Designing a minibinder against NAD(P)H dehydrogenase subunit J

A loop tryptophan marks one side of the binding site on NAD(P)H dehydrogenase subunit J from Bacillota. Near it lie a leucine-rich loop and a helix bearing a glutamate and a second tryptophan. All structures and binding outcomes described here are computed, not measured.

Target sequence: MPGSSIPSTVIDGLKDKFPAIEVSENLTITVPEAELLSFMRELRDNPDYDFNFLTNLTAVDYPDNFTVIYNLVSFKYGYTLMAKVNLGKDEPAVSSLTSLWGSADWQEREVYDLFGIIFTGRHNLTRILLEDGFAGYPLRKDFQWVGGRE

Starting binder sequence: DVFEELRRILKEMLSADPSELPEKFRQLREYIMENGAENNRFSDEEIREIRELVREIIKKFKNKEVVRLVYESFRLIMKFFGLR

The predicted pose of the binder on its target:
Amino acid sequence: MPGSSIPSTVIDGLKDKFPAIEVSENLTITVPEAELLSFMRELRDNPDYDFNFLTNLTAVDYPDNFTVIYNLVSFKYGYTLMAKVNLGKDEPAVSSLTSLWGSADWQEREVYDLFGIIFTGRHNLTRILLEDGFAGYPLRKDFQWVGGRE
Amino acid sequence: DVFEELRRILKEMLSADPSELPEKFRQLREYIMENGAENNRFSDEEIREIRELVREIIKKFKNKEVVRLVYESFRLIMKFFGLR
């Protein structure tokens, strides 16, 4: 499965600017939680990158962590980029990207609604579909439906 | 009427066998994509009805794949017909 489609010179430049990122064999970039917002801002704002679209924002519940996965596109250069951030399961939180891409708004609320991951530095992080009093996060692996008797 | 057809498809899911749900979600997605470009926004009450129907579907089937399909469909509905 392809991760990113970007030249090696772009990857090298990103590693120079963000030495703590990890790049996989399929060019997926894992970013430390603390650097996520600055890394994403560099991708959007640097004219040599110009990632102007966040096309997807999802999460996965792994045994030891949650992972948030981001797909970005630069139409100017035809680049695609997959980025990941790993979060501990105790109070999982990561910086919101709503300041960078409007499409993050709805997708962060979906992830919150389904996984209970907090996106910090934004307003109105509320459930988008499940009622406010709904107990739990249905895409977590440890979620159990509250089943009453028939 | 676009709202009435979406409402009808969602109500049919509530009485459907679980094996029929993938096809019904595909039908719903196709209908949304075919009718979403016309800038017809649903009223607040219409959105509330859809939200209630999709919540009923989630609670009836209690299944992670159904949850994913509902959220994908609801995102499309809100994109094309929502007030946001």

The 84-residue binder meets the target through its third and fourth helices and the loop between them. Each variant is built on, and compared with, the best design so far, called the template. Mutations always refer to the binder.

Variant 1. Ile58→Trp/Lys62→Glu/Met78→Ile replaces two residues resting on the target's Trp145 and one resting on its Trp106. Provided these mutations are present, the binder's predicted hold loosens greatly, and they are dropped. No reliable bound structure emerges. A bulky indole at 58 may crowd Trp145, but the three effects cannot be separated.

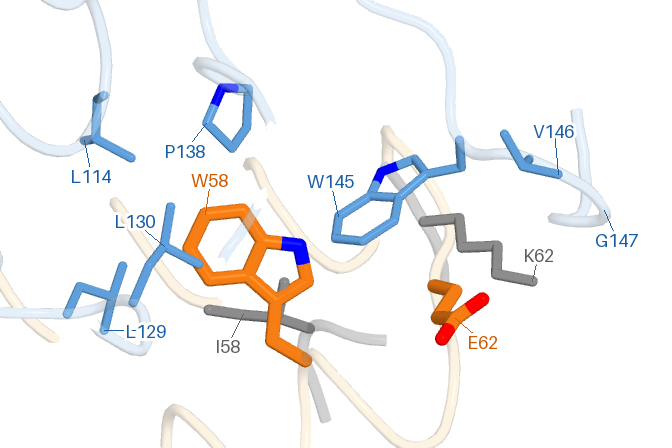
Ile58→Trp and Lys62→Glu near target Leu129, Leu130 and Trp145, with old side chains in gray, new ones in orange and target residues in blue. Each close-up shows one of several predicted models, with close polar atoms joined by dashes; the discussion ignores those that don't recur across predictions.

Variant 2. Lys59→Arg/Lys62→Glu alters a salt bridge to target Glu131 and a residue that lies on Trp145 and hydrogen-bonds to it through the backbone. The short version: likely worse binding, so the template stays. Both new residues keep these contacts, but the binder's Ile58 leaves Trp145. The charge reversal at 62 may be responsible, although it is not tested alone.

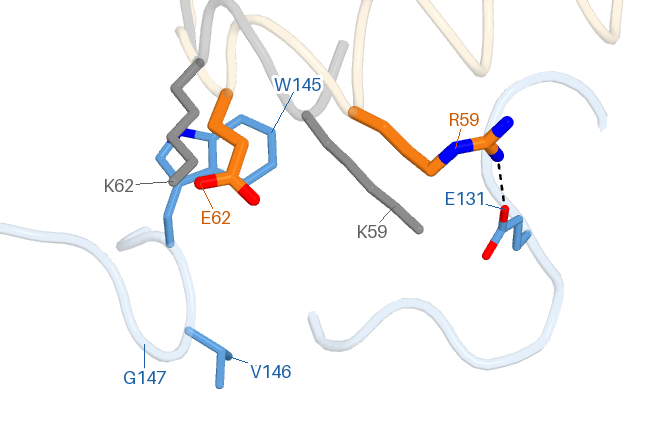
Lys62→Glu and Lys59→Arg with target Glu131 and Trp145.

Variant 3. Ile58→Tyr/Phe74→Met/Arg75→Lys changes the residues that touch, respectively, target Trp145, Trp106 and Leu129, and Trp106 and Glu110. What this set does in the model is sharply reduce binding, and it is discarded. The binder has no dependable placement. As in variant 1, an aromatic ring replaces Ile58, which suggests limited room there without proving it.

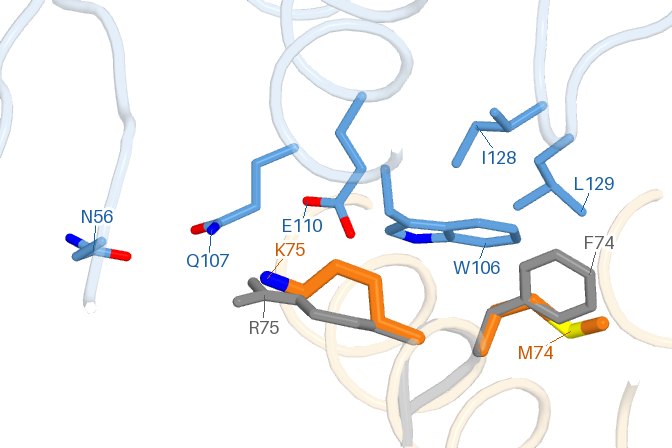
Arg75→Lys and Phe74→Met, laid onto the earlier design's pose, with target Trp106, Glu110 and Leu129.

Variant 4. Val54→Phe enlarges a side chain that sits against target Leu129. If it is applied, predicted binding goes up, and this variant becomes the template. Phe54 has the same partner as the valine. The larger ring probably buries more of the leucine's nonpolar surface.

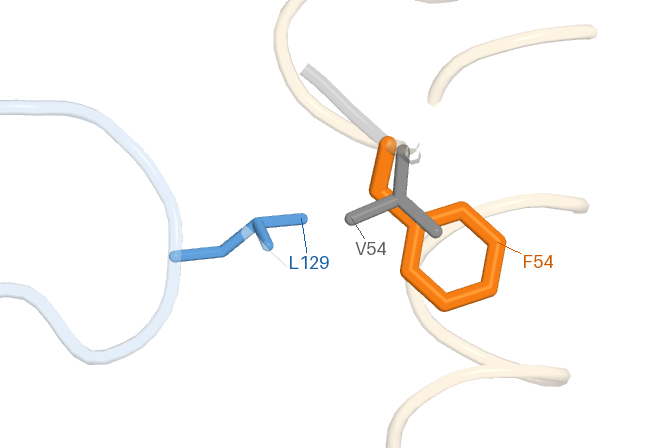
Val54→Phe beside target Leu129.

Variant 5. Val70→Gln replaces a residue that only grazes target Leu129. If it is engineered into the binder, the target is expected to find a looser partner, so Val70 stays. Gln70 makes no lasting contact, and the binder's Lys64 and Tyr71 lose their packing on Leu139 and Ile128, despite new hydrogen bonds from Arg75. A polar amide may be ill suited to the edge of this hydrophobic patch.

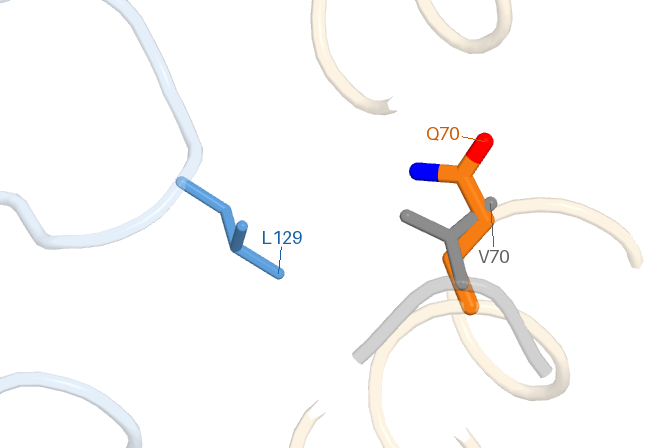
Val70→Gln near target Leu129.

Variant 6. Lys62→Leu/Val70→Leu/Arg75→Ala changes a contact with target Trp145, the faint touch on Leu129 and the salt bridge to Glu110. One would expect this variant to bind about as tightly as the template, which is retained. Leu62 lies against Phe134 and Trp145, Leu70 has no steady partner, and Ala75 touches Trp106. Added nonpolar packing may offset the lost salt bridge.

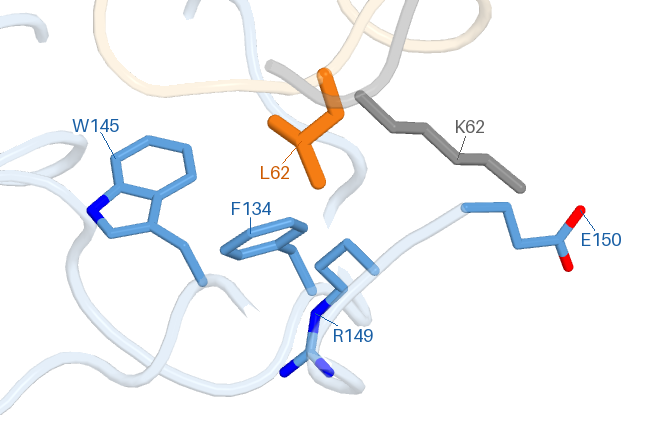
Lys62→Leu, with the old binder laid onto the new pose, near target Phe134 and Trp145.

Variant 7. In Arg51→Ile/Lys62→Arg/Met78→Val, the old arginine hydrogen-bonds to the backbone of target Ile128 and touches Leu129, while the other two rest on Trp145 and Trp106. With these mutations present, the modelled hold loosens, and none is kept. Arg62 and Val78 retain their partners, and Ile51 packs against Ile128 and Leu129 but cannot supply the hydrogen bond. The binder's Arg55 also loses its salt bridge to Glu131, so weakened polar contacts along this loop may contribute.

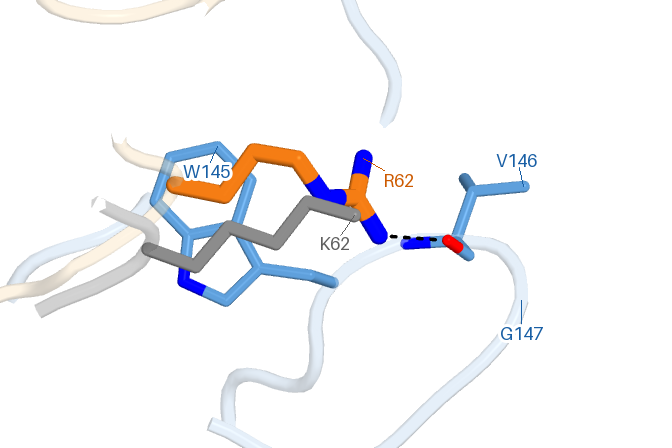
Lys62→Arg beside target Trp145, Val146 and Gly147.

Variant 8. Arg55→Asn shortens a residue that hydrogen-bonds to the backbone of target Leu129 and pairs with Glu131. In short, binding is likely worse, and the template stands. Asn55 bonds to the backbone of both residues and touches Leu130, but the salt bridge is gone. The position may prefer a long, positively charged side chain near the acidic Glu131.

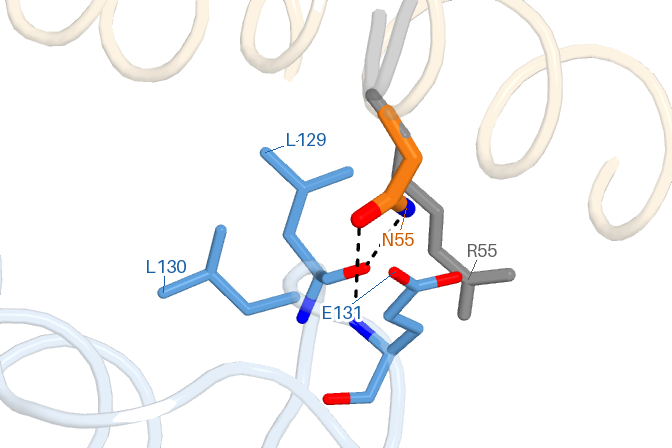
Arg55→Asn with target Leu129, Leu130 and Glu131.

Variant 9. Val67→His/Phe74→Leu alters two nonpolar contacts, the first with target Pro138, Leu139 and Trp145, the second with Trp106, Ile128 and Leu129. The pair's predicted effect is to cut binding severely, and it is rejected. The model yields no credible complex. A larger, polar histidine plausibly fits poorly in the hydrophobic niche around 67, though losing the ring at 74 may also matter.

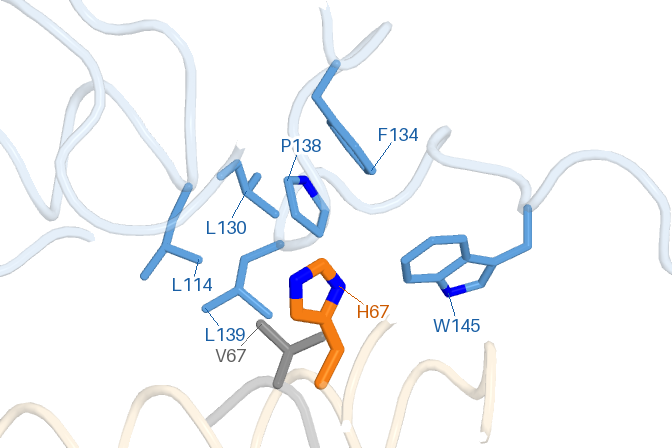
Val67→His among target Leu114, Pro138, Leu139 and Trp145.

Variant 10. Arg55→Lys/Arg75→Lys exchanges the arginines that form salt bridges with target Glu131 and Glu110. If both mutations are applied, computed binding goes up, and they enter the template. Lys55 gives up its polar contacts and lies against Leu129. Lys75 keeps the Glu110 bridge, packs on Trp106 and hydrogen-bonds to Asn56, Gln107 and the Leu57 backbone. Its compact amine seems well matched to this polar pocket, although the gain belongs to the pair.

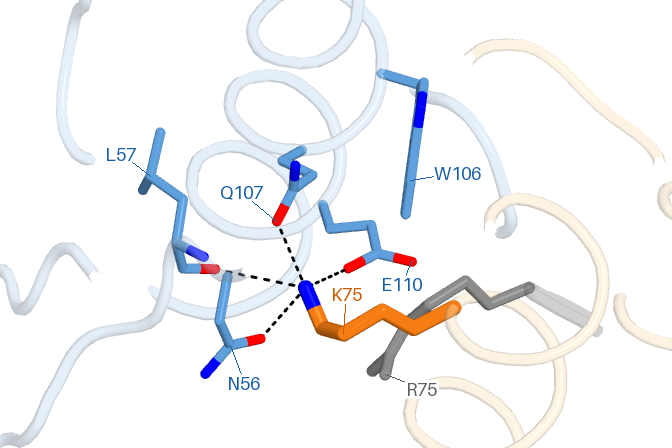
Arg75→Lys with target Asn56, Leu57, Trp106, Gln107 and Glu110.

Variant 11. In Lys59→Arg/Lys64→Arg/Phe74→His, the old residues respectively brush target Glu131, touch Leu139 while bonding to the Arg140 backbone, and cover Ile128 and Leu129. With these engineered in, the target is predicted to find a tighter partner, and all three are carried forward. Arg59 forms a salt bridge with Glu131, and Arg64 adds a hydrogen bond to the Leu139 backbone. His74 preserves the ring's packing while bonding to Glu110, and the binder's Tyr71 gains a bond to Thr58. Adding polar bonds without sacrificing this packing probably helps, but no single mutation can be credited.

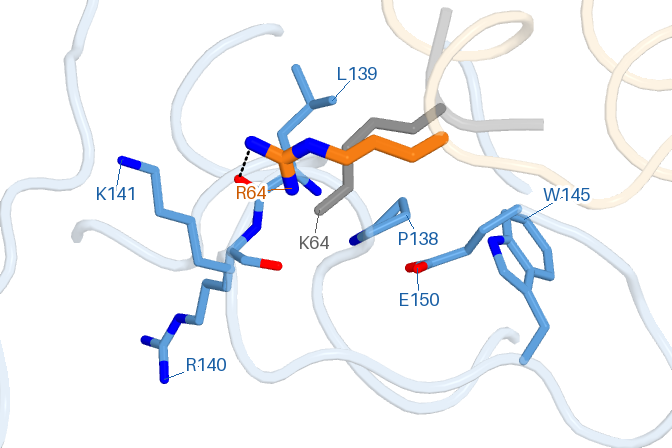
Lys64→Arg with target Leu139, Arg140 and Trp145.

Variant 12. Asn63→Trp/Lys75→Leu/Lys79→Thr replaces a residue touching target Glu150 and two lysines that reach Asn56 and Trp106, with Lys75 also bonding to Leu57 and Glu110. One would expect this variant to bind far more weakly, and the template is unchanged. Trp63 contacts Arg149 and Glu150, but Leu75 keeps only Trp106 and Thr79 loses steady contact. Removing both amines from the polar pocket is a likely cost, though variant 6 tolerates alanine at 75 in another background.

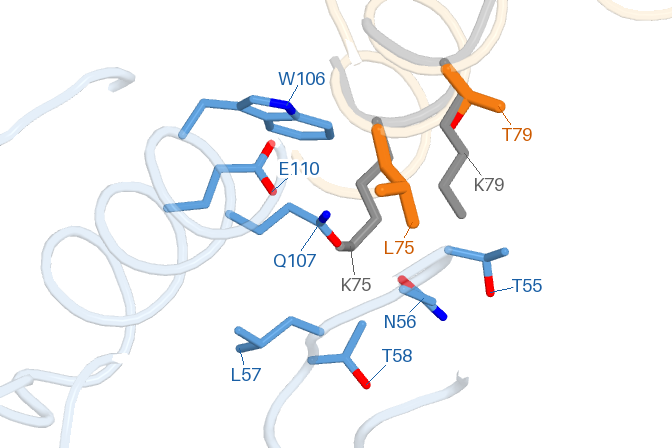
Lys75→Leu and Lys79→Thr with target Asn56, Leu57, Trp106 and Glu110.

Variant 13. Lys62→His/Met78→Pro changes residues lying against target Trp145 and Gly148, and against Trp106. Provided both are present, the hold is predicted to loosen, so neither is adopted. His62 touches only Trp145, Pro78 still meets Trp106, and the binder's Phe54 slips off Leu129. Proline lacks the backbone NH needed for helical hydrogen bonding and may distort the fourth helix.

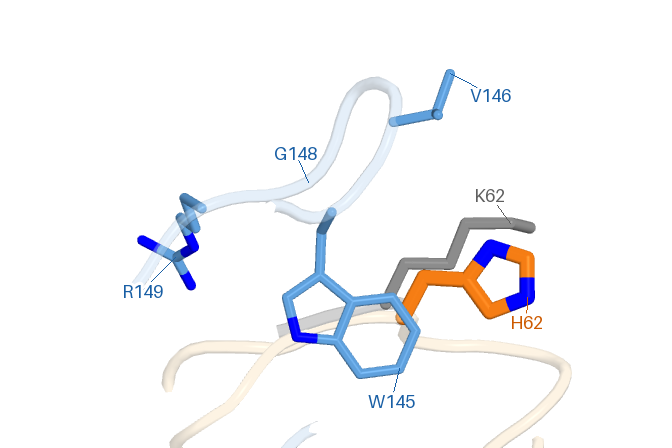
Lys62→His near target Trp145 and Gly148.

Variant 14. Arg51→Gly/Tyr71→Leu/Met78→Leu affects contacts with target Ile128 and Trp106, and a tyrosine that bonds to Thr58 while packing among Glu110, Leu114 and Leu139. The short version: likely much worse binding, and the set is dropped. Gly51 has no steady partner, Leu78 stays on Trp106, and Leu71 loses Thr58 and Leu139. The tyrosine's reach and hydroxyl are probably missed, and glycine may also destabilize the third helix.

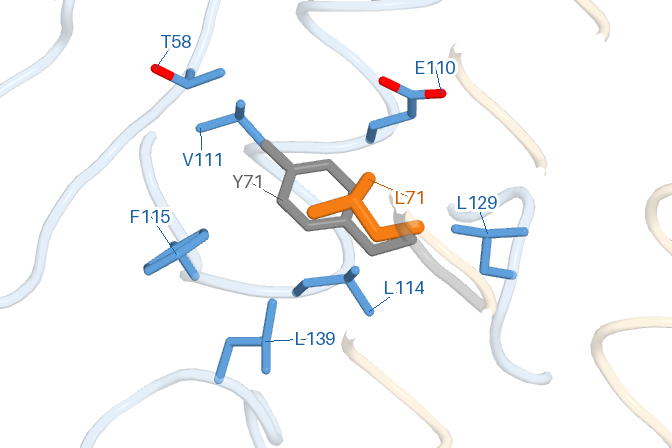
Tyr71→Leu among target Thr58, Glu110, Leu114 and Leu139.

Variant 15. Phe61→Leu changes a residue with no persistent target contact. What it does, by prediction, is leave binding about as it was, so the template keeps Phe61. Leu61 does not engage the target either, and a hydrophobic swap away from the interface is apparently tolerated.

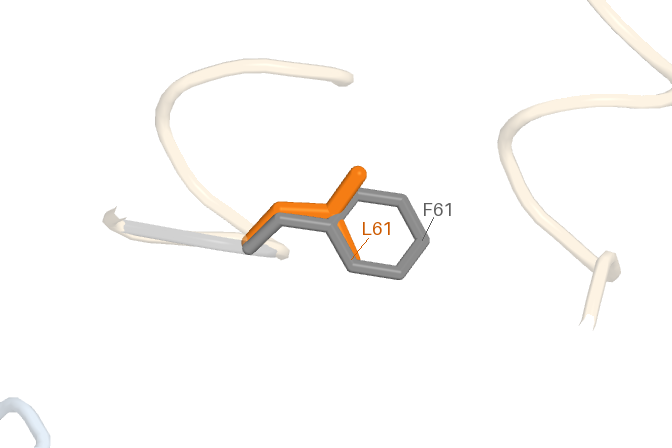
Phe61→Leu, with no target residue close enough to be drawn.

Variant 16. In Lys55→Val/Phe61→Gln/Arg84→Phe, the lysine lies along target Leu129 and Leu130, the phenylalanine has no target partner, and the arginine skims Phe53, Ser103 and Trp106. If these mutations are applied, predicted binding falls steeply, and they are discarded. Val55 keeps both leucines, Gln61 remains out of contact and Phe84 rests on Trp106. These contacts do not explain the drop; lost positive charge or a disturbed binder core might.

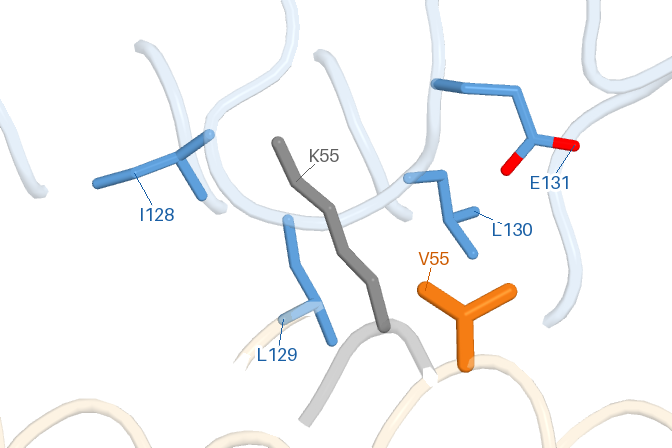
Lys55→Val beside target Leu129, Leu130 and Glu131.

Variant 17. Arg59→Asn/His74→Asn replaces the salt-bridge partner of target Glu131 and the ring that spans Glu110, Ile128 and Leu129. The target is expected to find this binder a far looser partner, and the template stays. Asn59 scarcely reaches Glu131. Asn74 still bonds to Glu110 and touches Leu129, but no longer packs against Glu110 or Ile128. The small amides appear unable to replace the charge and the ring surface.

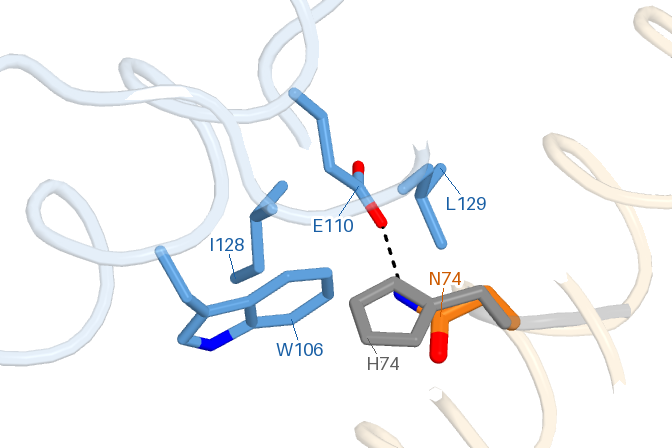
His74→Asn with target Glu110, Ile128 and Leu129.

Variant 18. Phe54→Leu/Lys55→Arg/His74→Glu changes two residues lying on target Leu129 and the histidine bonded to Glu110. One would expect this variant to bind much more weakly than the template, and it is not kept. Leu54 stays on Leu129 and Arg55 regains its bridge to Glu131, but Glu74 loses the histidine's contacts and sits close to Glu110. Repulsion between the carboxylates is a plausible cause, perhaps compounded by the smaller residue at 54.

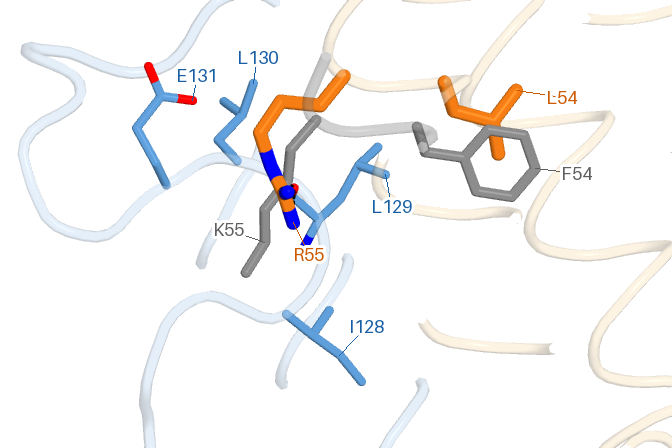
Lys55→Arg and Phe54→Leu with target Leu129, Leu130 and Glu131.

The best design is variant 11, which carries Val54→Phe/Arg55→Lys/Lys59→Arg/Lys64→Arg/Phe74→His/Arg75→Lys. It is predicted to bind far better than the starting binder, with a confidently modelled interface.

Final binder sequence: DVFEELRRILKEMLSADPSELPEKFRQLREYIMENGAENNRFSDEEIREIRELFKEIIRKFKNREVVRLVYESHKLIMKFFGLR

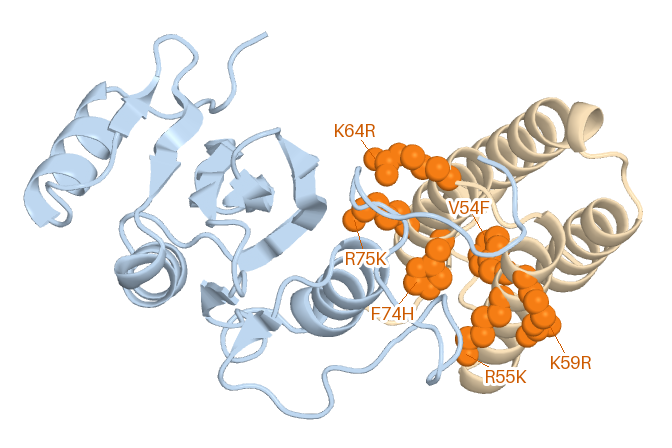
The whole final complex, with the target in pale blue, the binder in pale orange and side chains that differ from the start as orange spheres.

The predictions favor a binder that covers the target's nonpolar surface. Phe54 on Leu129 is the one gain traced to a single mutation. Ile58 and Val67 supply modest aliphatic side chains against Trp145, Met78 rests on Trp106, and Tyr71 reaches Leu114 and Leu139 while bonding to Thr58.

Around this packing, the predictions favor hydrogen-bond donors and positive charge. Position 74 suits a ring that can also bond to Glu110. Lys75 pairs with the same glutamate and joins Lys79 at Asn56, Arg59 pairs with Glu131, and Arg64 bonds to the backbone of Leu139 and Arg140. A long basic residue is preferred at 55.

The models disfavor glutamine at 70 and asparagine at 55. On the less certain evidence of combined mutations, they also argue against aromatics at 58, histidine at 67, a smaller residue at 71, glutamate at 62 or 74, and proline or glycine within the binding helices.